A phenylalanine just ahead of the glycine-rich tail is the most distinctive residue of this site on the thiamine biosynthesis protein ThiS, from Bacillaceae. An antibody Fv was varied against it, each mutation being made on the parent, the best design up to that point. All structures and changes in binding described here were predicted by computation, and none was measured.

Target sequence: MNLTINGKVIPLPEDVTSVRDVMMHFNLNQQVVIVEHNGEILNREHHDHQGIKNGDKLELVQFVGGG

Starting Fv: VH: EVQLVESGGGLVQPGGSLRLSCAASGFTLSNQLMTWVRQAPGKGLEWVSVIYDELILQYADSVKGRFTISRHNSKNTLFLQMNSLRAEDTAVYYCARLKTLRTMGVWGQGTTVTVSS VL: DIQMTQSPSSLSASVGDRVTITCRASQSVGNNLNWYQQKPGKAPKLLIFAATKLNTGAPSRFSGSGSGTDFTLTISSLQPEDFATYYCQQAEQLPSYTFGQGTKLEIK

In silico complex, binder last:
Amino acid sequence: MNLTINGKVIPLPEDVTSVRDVMMHFNLNQQVVIVEHNGEILNREHHDHQGIKNGDKLELVQFVGGG
Amino acid sequence: EVQLVESGGGLVQPGGSLRLSCAASGFTLSNQLMTWVRQAPGKGLEWVSVIYDELILQYADSVKGRFTISRHNSKNTLFLQMNSLRAEDTAVYYCARLKTLRTMGVWGQGTTVTVSS
Amino acid sequence: DIQMTQSPSSLSASVGDRVTITCRASQSVGNNLNWYQQKPGKAPKLLIFAATKLNTGAPSRFSGSGSGTDFTLTISSLQPEDFATYYCQQAEQLPSYTFGQGTKLEIK
């Protein structure tokens, strides 16, 4: 499976099928990451069940603080 | 049909407080990234604050510690609590919905805050 | 923080003219650059996103070009309704959605 993540095509195992799986694959902390899937900003509650298919686009963003 | 309507602006003395409201219709706030942008008289646009949820939110340095962004999902309303107001906070305040993480696609009409003696 | 500088600050042009407005970032923003139009007394409206992509409903006479630090908004044939102020905005370093200072376009 290939996804575009933050503008880069990334190959992933076929058992990665959800947004949660993608974040676990990269060891990302779901509490601090905002997800955009195919141009739609996802609610945090949807990360576990939002399906991923070959060719999908993700933006995974953590706000940087100035403080 | 998708609309944002700001309210709560007014005249306030320096050091005072105001709470701005942004009522959303035609969509549900709980699934959206929301922001406040202000424009001082005769000046350009300045980003103020953004909220994804109670865990992920941020402020411009100029308002950090004085302003609080929040939302009430049951009322479908975004808020900006403004404390310790200064003359430089005088502006039209717009709320906006992000179309993507990077673009502000839907804007309200603005509400005016004047901080003056 | 990334600084956004627009040129010119204002200009006057005639209906039918080709108009260009430039925006410079203090450091690279890739293609994460947006353009907004604001008419007097109104909220801003998104015209161009990702440096070059026309927002749905925006007139095809508007186009964007550039990447990295130097960007241009072009109006191919100026119309009377294009009297407005135009803002660029970086969206690379989030959440600081930094705007340029604006370019006021007046119709002669």

Residues are numbered sequentially along each chain. In the starting model, target F63 was surrounded by heavy-chain L33, V50 and I56 and light-chain L94 and P95. Target I34, I41 and V61 extended the nonpolar surface, while heavy-chain D53 and R102 formed salt bridges with target R44 and E59, respectively.

## Heavy-chain Y52->F

Y52->F, in CDR-H2, made little difference to the calculation, and the parent was kept. The tyrosine had rested against target I34, I41 and R44 and hydrogen-bonded to the backbone of L42 and R44. Phenylalanine, lacking the hydroxyl, kept only the isoleucine contacts. Heavy-chain S30 also lost its bond to target N43, but heavy-chain N31 and L33 gained packing against target N43 and I34, perhaps compensating.

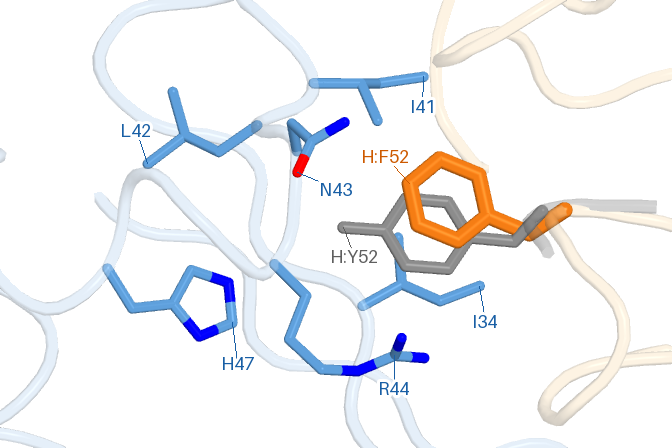
Heavy-chain Y52->F near target I34, I41, L42 and R44, with the old side chain gray, the new one orange and target residues blue. Dashes in these pictures mark polar contacts in a single prediction; the text goes by what most predictions agree on, which may be fewer bonds.

## Heavy-chain I56->L

The calculation disfavored I56->L in CDR-H2. Leucine met the same target residues as isoleucine, V32, I34 and F63, but light-chain L94 lost its contact with target F63 and its backbone hydrogen bond to V64. Moving the side chain's branch may have disturbed the seating of the target's tail.

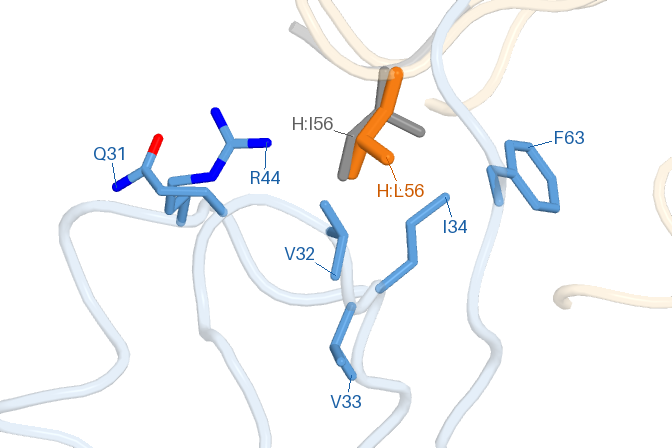
Heavy-chain I56->L beside target V32, I34 and F63.

## Heavy-chain I56->N

I56->N was neither favored nor disfavored, so isoleucine stayed. Asparagine still touched target I34 and replaced packing against V32 and F63 with hydrogen bonds to their backbone. Heavy-chain L57 reached target G66, while heavy-chain S30 and Y52 lost contacts. Exposed target backbone apparently let a polar side chain serve here.

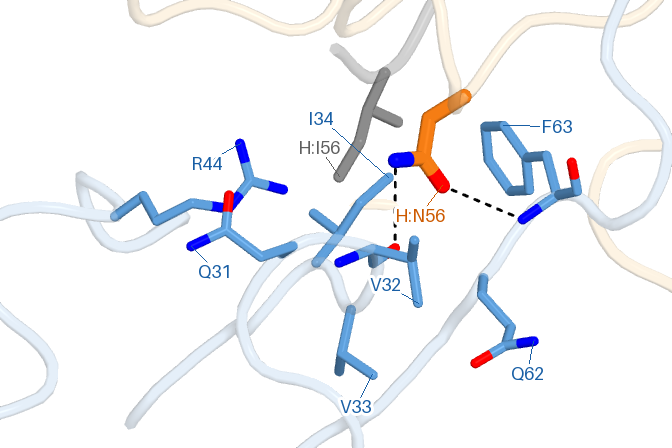
Heavy-chain I56->N with target V32, I34 and F63.

## Light-chain Y97->V

Predicted binding hardly moved with Y97->V in CDR-L3, and the mutation was not retained. Tyrosine had only grazed target F63, and valine made no lasting contact, suggesting that the ring had contributed little.

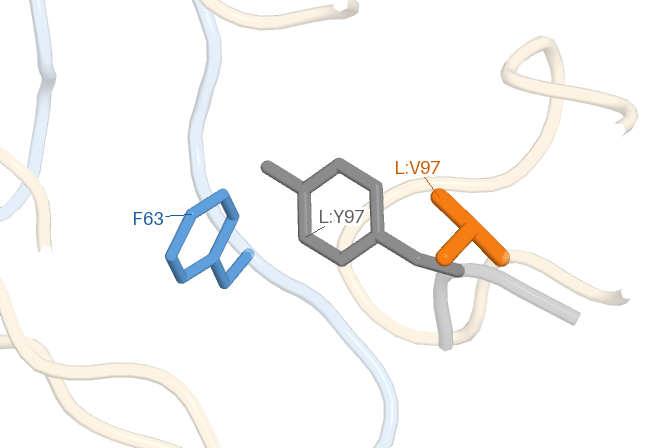
Light-chain Y97->V next to target F63.

## Light-chain N32->Y

N32->Y, in CDR-L1, was favored by the calculation, and this variant became the parent. Asparagine had made no consistent contact with the target. Tyrosine hydrogen-bonded to the backbone of target N6 and G7, and both lay against and hydrogen-bonded to E59. Its long, rigid ring probably carried a polar group across a gap that asparagine could not span.

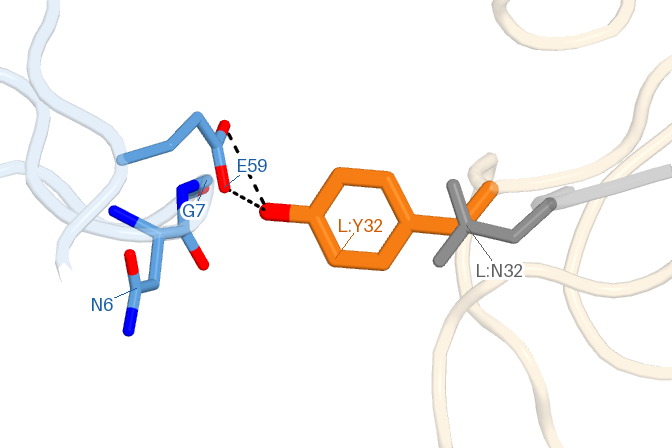
Light-chain N32->Y with target N6, G7 and E59.

## Heavy-chain D53->E

The calculation was indifferent to D53->E in CDR-H2, and aspartate remained. The longer glutamate preserved the salt bridge to target R44, adding packing and a hydrogen bond to that residue's backbone. However, heavy-chain Y52 lost its own bond to that backbone, and light-chain L94 and P95 let go of target V64. Gains and losses may have cancelled.

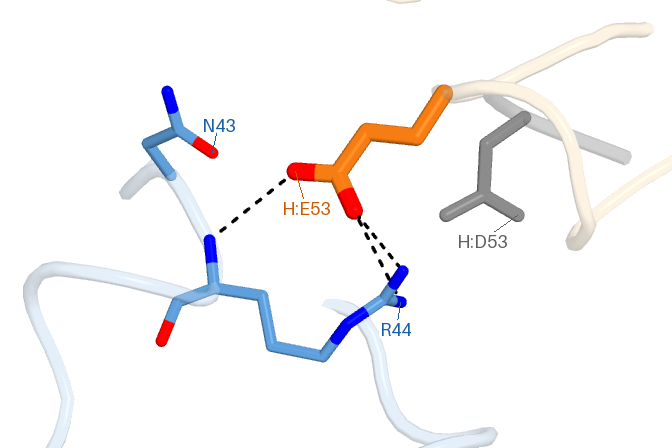
Heavy-chain D53->E beside target N43 and R44.

## Heavy-chain L101->F

L101->F, in CDR-H3, was strongly disfavored. Leucine had nestled among target I34, E36, E59 and V61, with its backbone hydrogen-bonded to E36. The variant could not be placed reliably on the target, so its contacts were unknown. A bulky, flat ring plausibly did not fit where leucine met the target's strands.

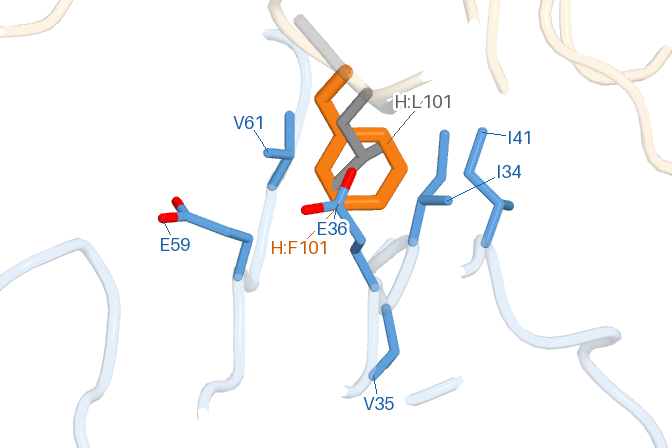
Heavy-chain L101->F among target I34, E36, E59 and V61.

## Light-chain Y32->I

Y32->I was disfavored by the calculation, leaving tyrosine in place. Isoleucine kept none of the contacts with target N6, G7 and E59, and heavy-chain L101 also lost touch with E59. This suggested that tyrosine's reach and hydroxyl mattered, and that hydrophobicity alone was insufficient.

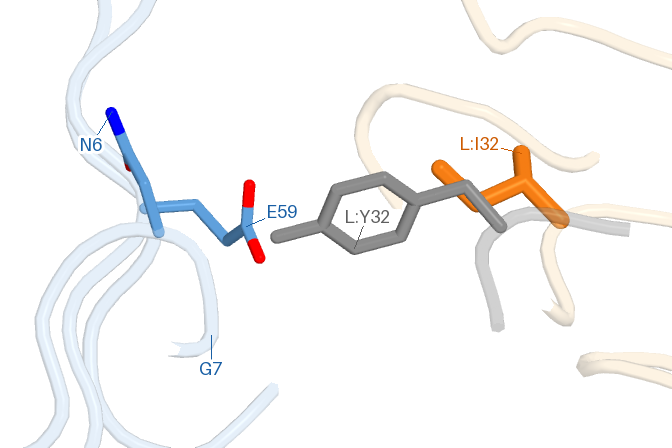
Light-chain Y32->I with target N6, G7 and E59.

## Heavy-chain Y52->N

Y52->N came out about level with the parent and was not adopted. Tyrosine's packing against target I34 and its bonds to the L42 and R44 backbone gave way to glancing contact with I34 and R44. The light-chain contacts with target V64 also disappeared. The contacts did not explain why these losses cost so little.

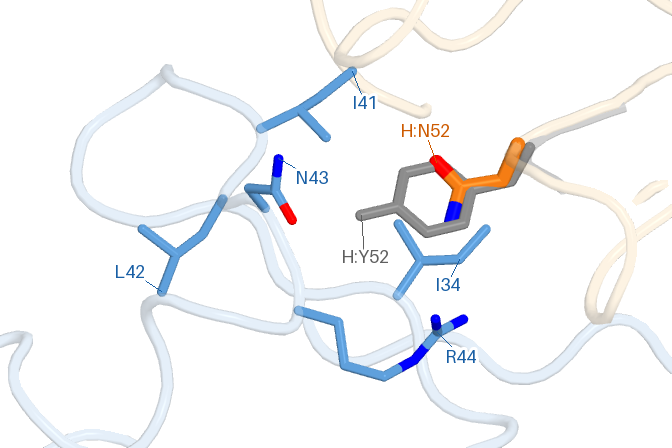
Heavy-chain Y52->N near target I34, L42 and R44.

## Heavy-chain Y52->F with light-chain Y32

On the parent carrying light-chain Y32, the calculation favored heavy-chain Y52->F, and it was carried forward. Here tyrosine had contacted target I34 and bonded to the L42 and R44 backbone, but no longer lay against I41. Phenylalanine gave up the bonds and engaged both isoleucines. Recovering I41 may explain why a previously neutral mutation now helped, since the starting tyrosine already had that contact.

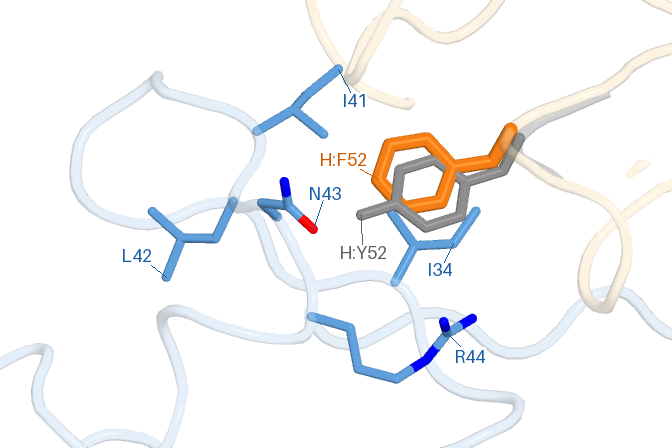
Heavy-chain Y52->F beside target I34, I41, L42 and R44.

## Heavy-chain L33->K

The calculation strongly disfavored L33->K in CDR-H1. Leucine had joined target I34, I41 and F63 in a nonpolar cluster, whereas the lysine variant yielded no dependable bound arrangement. Burying a charge among those side chains was the likely problem.

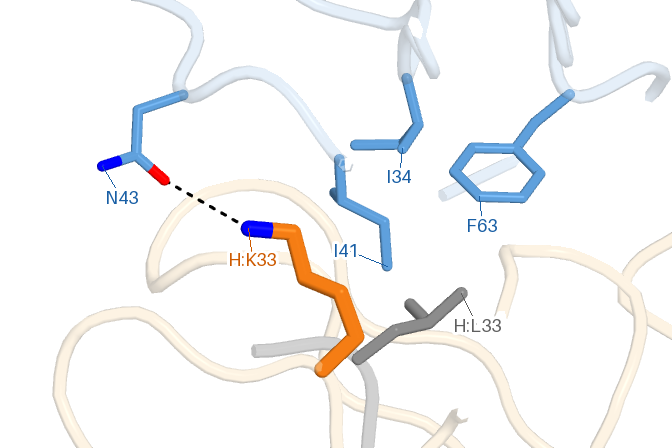
Heavy-chain L33->K among target I34, I41 and F63.

## Heavy-chain L98->H

L98->H, in CDR-H3, was favored and entered the parent. Neither leucine nor histidine made persistent contact with the target. Elsewhere, heavy-chain R102 gained packing against target E59, as did light-chain Y32 against target N6. Histidine may have adjusted the neighboring loops, though the contacts did not show how.

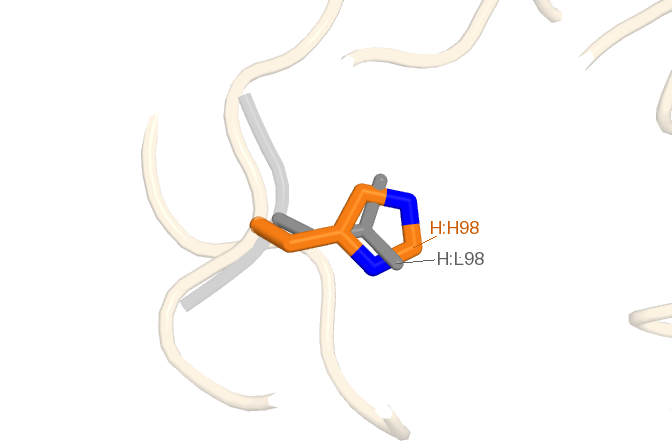
Heavy-chain L98->H, with no target residue close enough to be drawn.

## Heavy-chain R102->M

With R102->M in CDR-H3, the variant was disfavored. Methionine lay against target E59 as arginine had, but could not form the salt bridge, and light-chain Y32 lost its packing against target N6. Side-chain length seemed unable to substitute for positive charge.

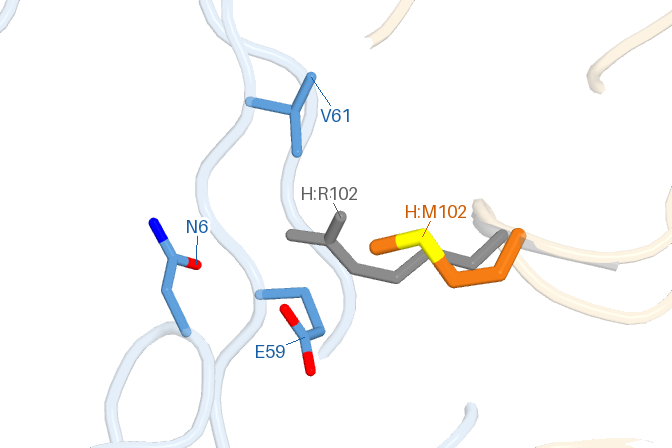
Heavy-chain R102->M with target N6, E59 and V61.

## Heavy-chain F52->W

F52->W left predicted binding essentially unchanged, so phenylalanine was kept. Tryptophan retained target I34 and I41 and extended to L42, while heavy-chain N31 lost its packing against target N43. There appeared to be room for a larger ring, but no net reward.

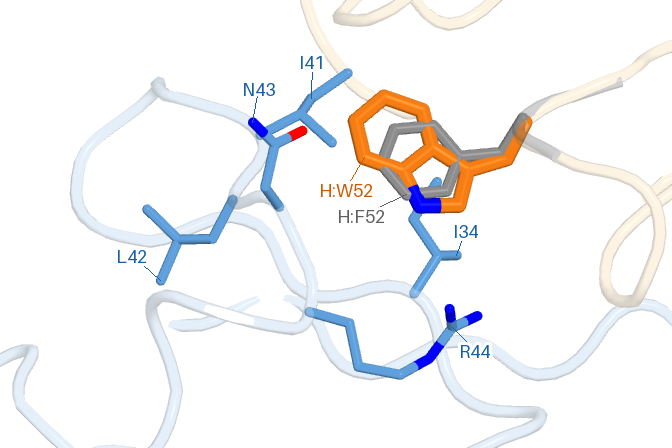
Heavy-chain F52->W near target I34, I41, L42 and N43.

## Heavy-chain R102->L

R102->L was heavily disfavored by the calculation. Arginine's salt bridge and packing with target E59 were lost, and leucine merely brushed E36 and E59. Light-chain L94 also came away from target F63. Being both uncharged and shorter than methionine probably accounted for leucine's larger penalty.

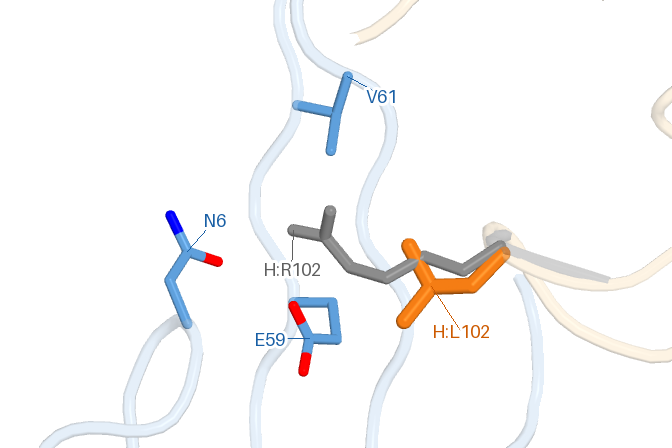
Heavy-chain R102->L beside target N6, E59 and V61.

## Light-chain P95->L

The calculation sharply disfavored P95->L in CDR-L3. Proline had sat against target F63, but leucine contacted V61 instead. Heavy-chain L33 and V50 lost target F63 too, and heavy-chain F52 lost I41. New heavy-chain contacts with target V33, E36 and I41 did not compensate. The compact, rigid proline probably helped shape the pocket around F63.

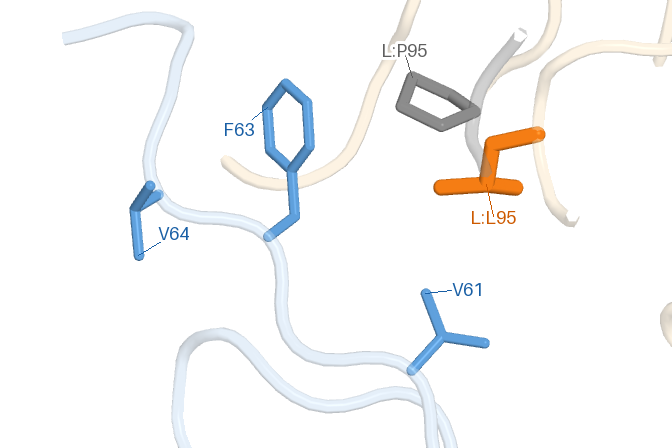
Light-chain P95->L with target V61, F63 and V64.

## The resulting design

The best design combined light-chain N32->Y with heavy-chain Y52->F and L98->H. The calculation strongly favored it over the start, and its interface was predicted with confidence.

Final Fv: VH: EVQLVESGGGLVQPGGSLRLSCAASGFTLSNQLMTWVRQAPGKGLEWVSVIFDELILQYADSVKGRFTISRHNSKNTLFLQMNSLRAEDTAVYYCARHKTLRTMGVWGQGTTVTVSS VL: DIQMTQSPSSLSASVGDRVTITCRASQSVGNYLNWYQQKPGKAPKLLIFAATKLNTGAPSRFSGSGSGTDFTLTISSLQPEDFATYYCQQAEQLPSYTFGQGTKLEIK

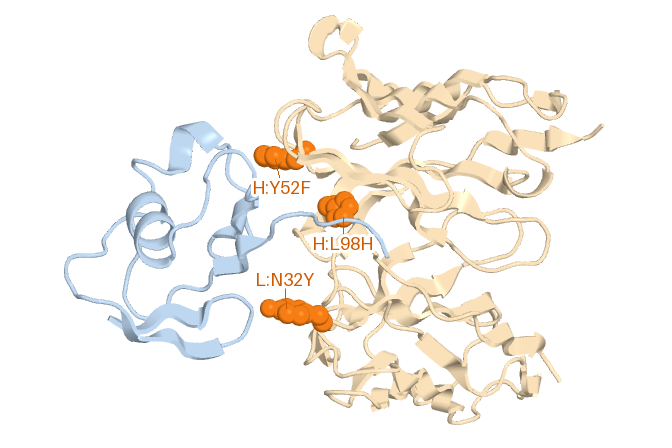
The whole final complex, with the target pale blue, the binder pale orange and side chains that differ from the start as orange spheres.

## What the target wanted

The predictions favored a closely fitted nonpolar surface over target F63, I34, I41 and V61. Heavy-chain L33, V50 and I56 and light-chain L94 and P95 enclosed F63, while heavy-chain L101 covered the adjacent strands. Around target E59, they favored a long, positive arginine at heavy-chain 102 and a tyrosine at light-chain 32 that could also reach the N6 and G7 backbone.

Heavy-chain 52 was tolerant, with phenylalanine preferred to tyrosine once light-chain Y32 was present. Heavy-chain 53 accepted either acidic residue opposite target R44, and heavy-chain 56 accepted isoleucine or asparagine better than leucine. Histidine was favored at heavy-chain 98, apparently indirectly.

The changes to avoid, according to the predictions, were lysine at heavy-chain 33, a bulky ring at heavy-chain 101, nonpolar replacements for heavy-chain R102 or light-chain Y32, and leucine in place of light-chain P95.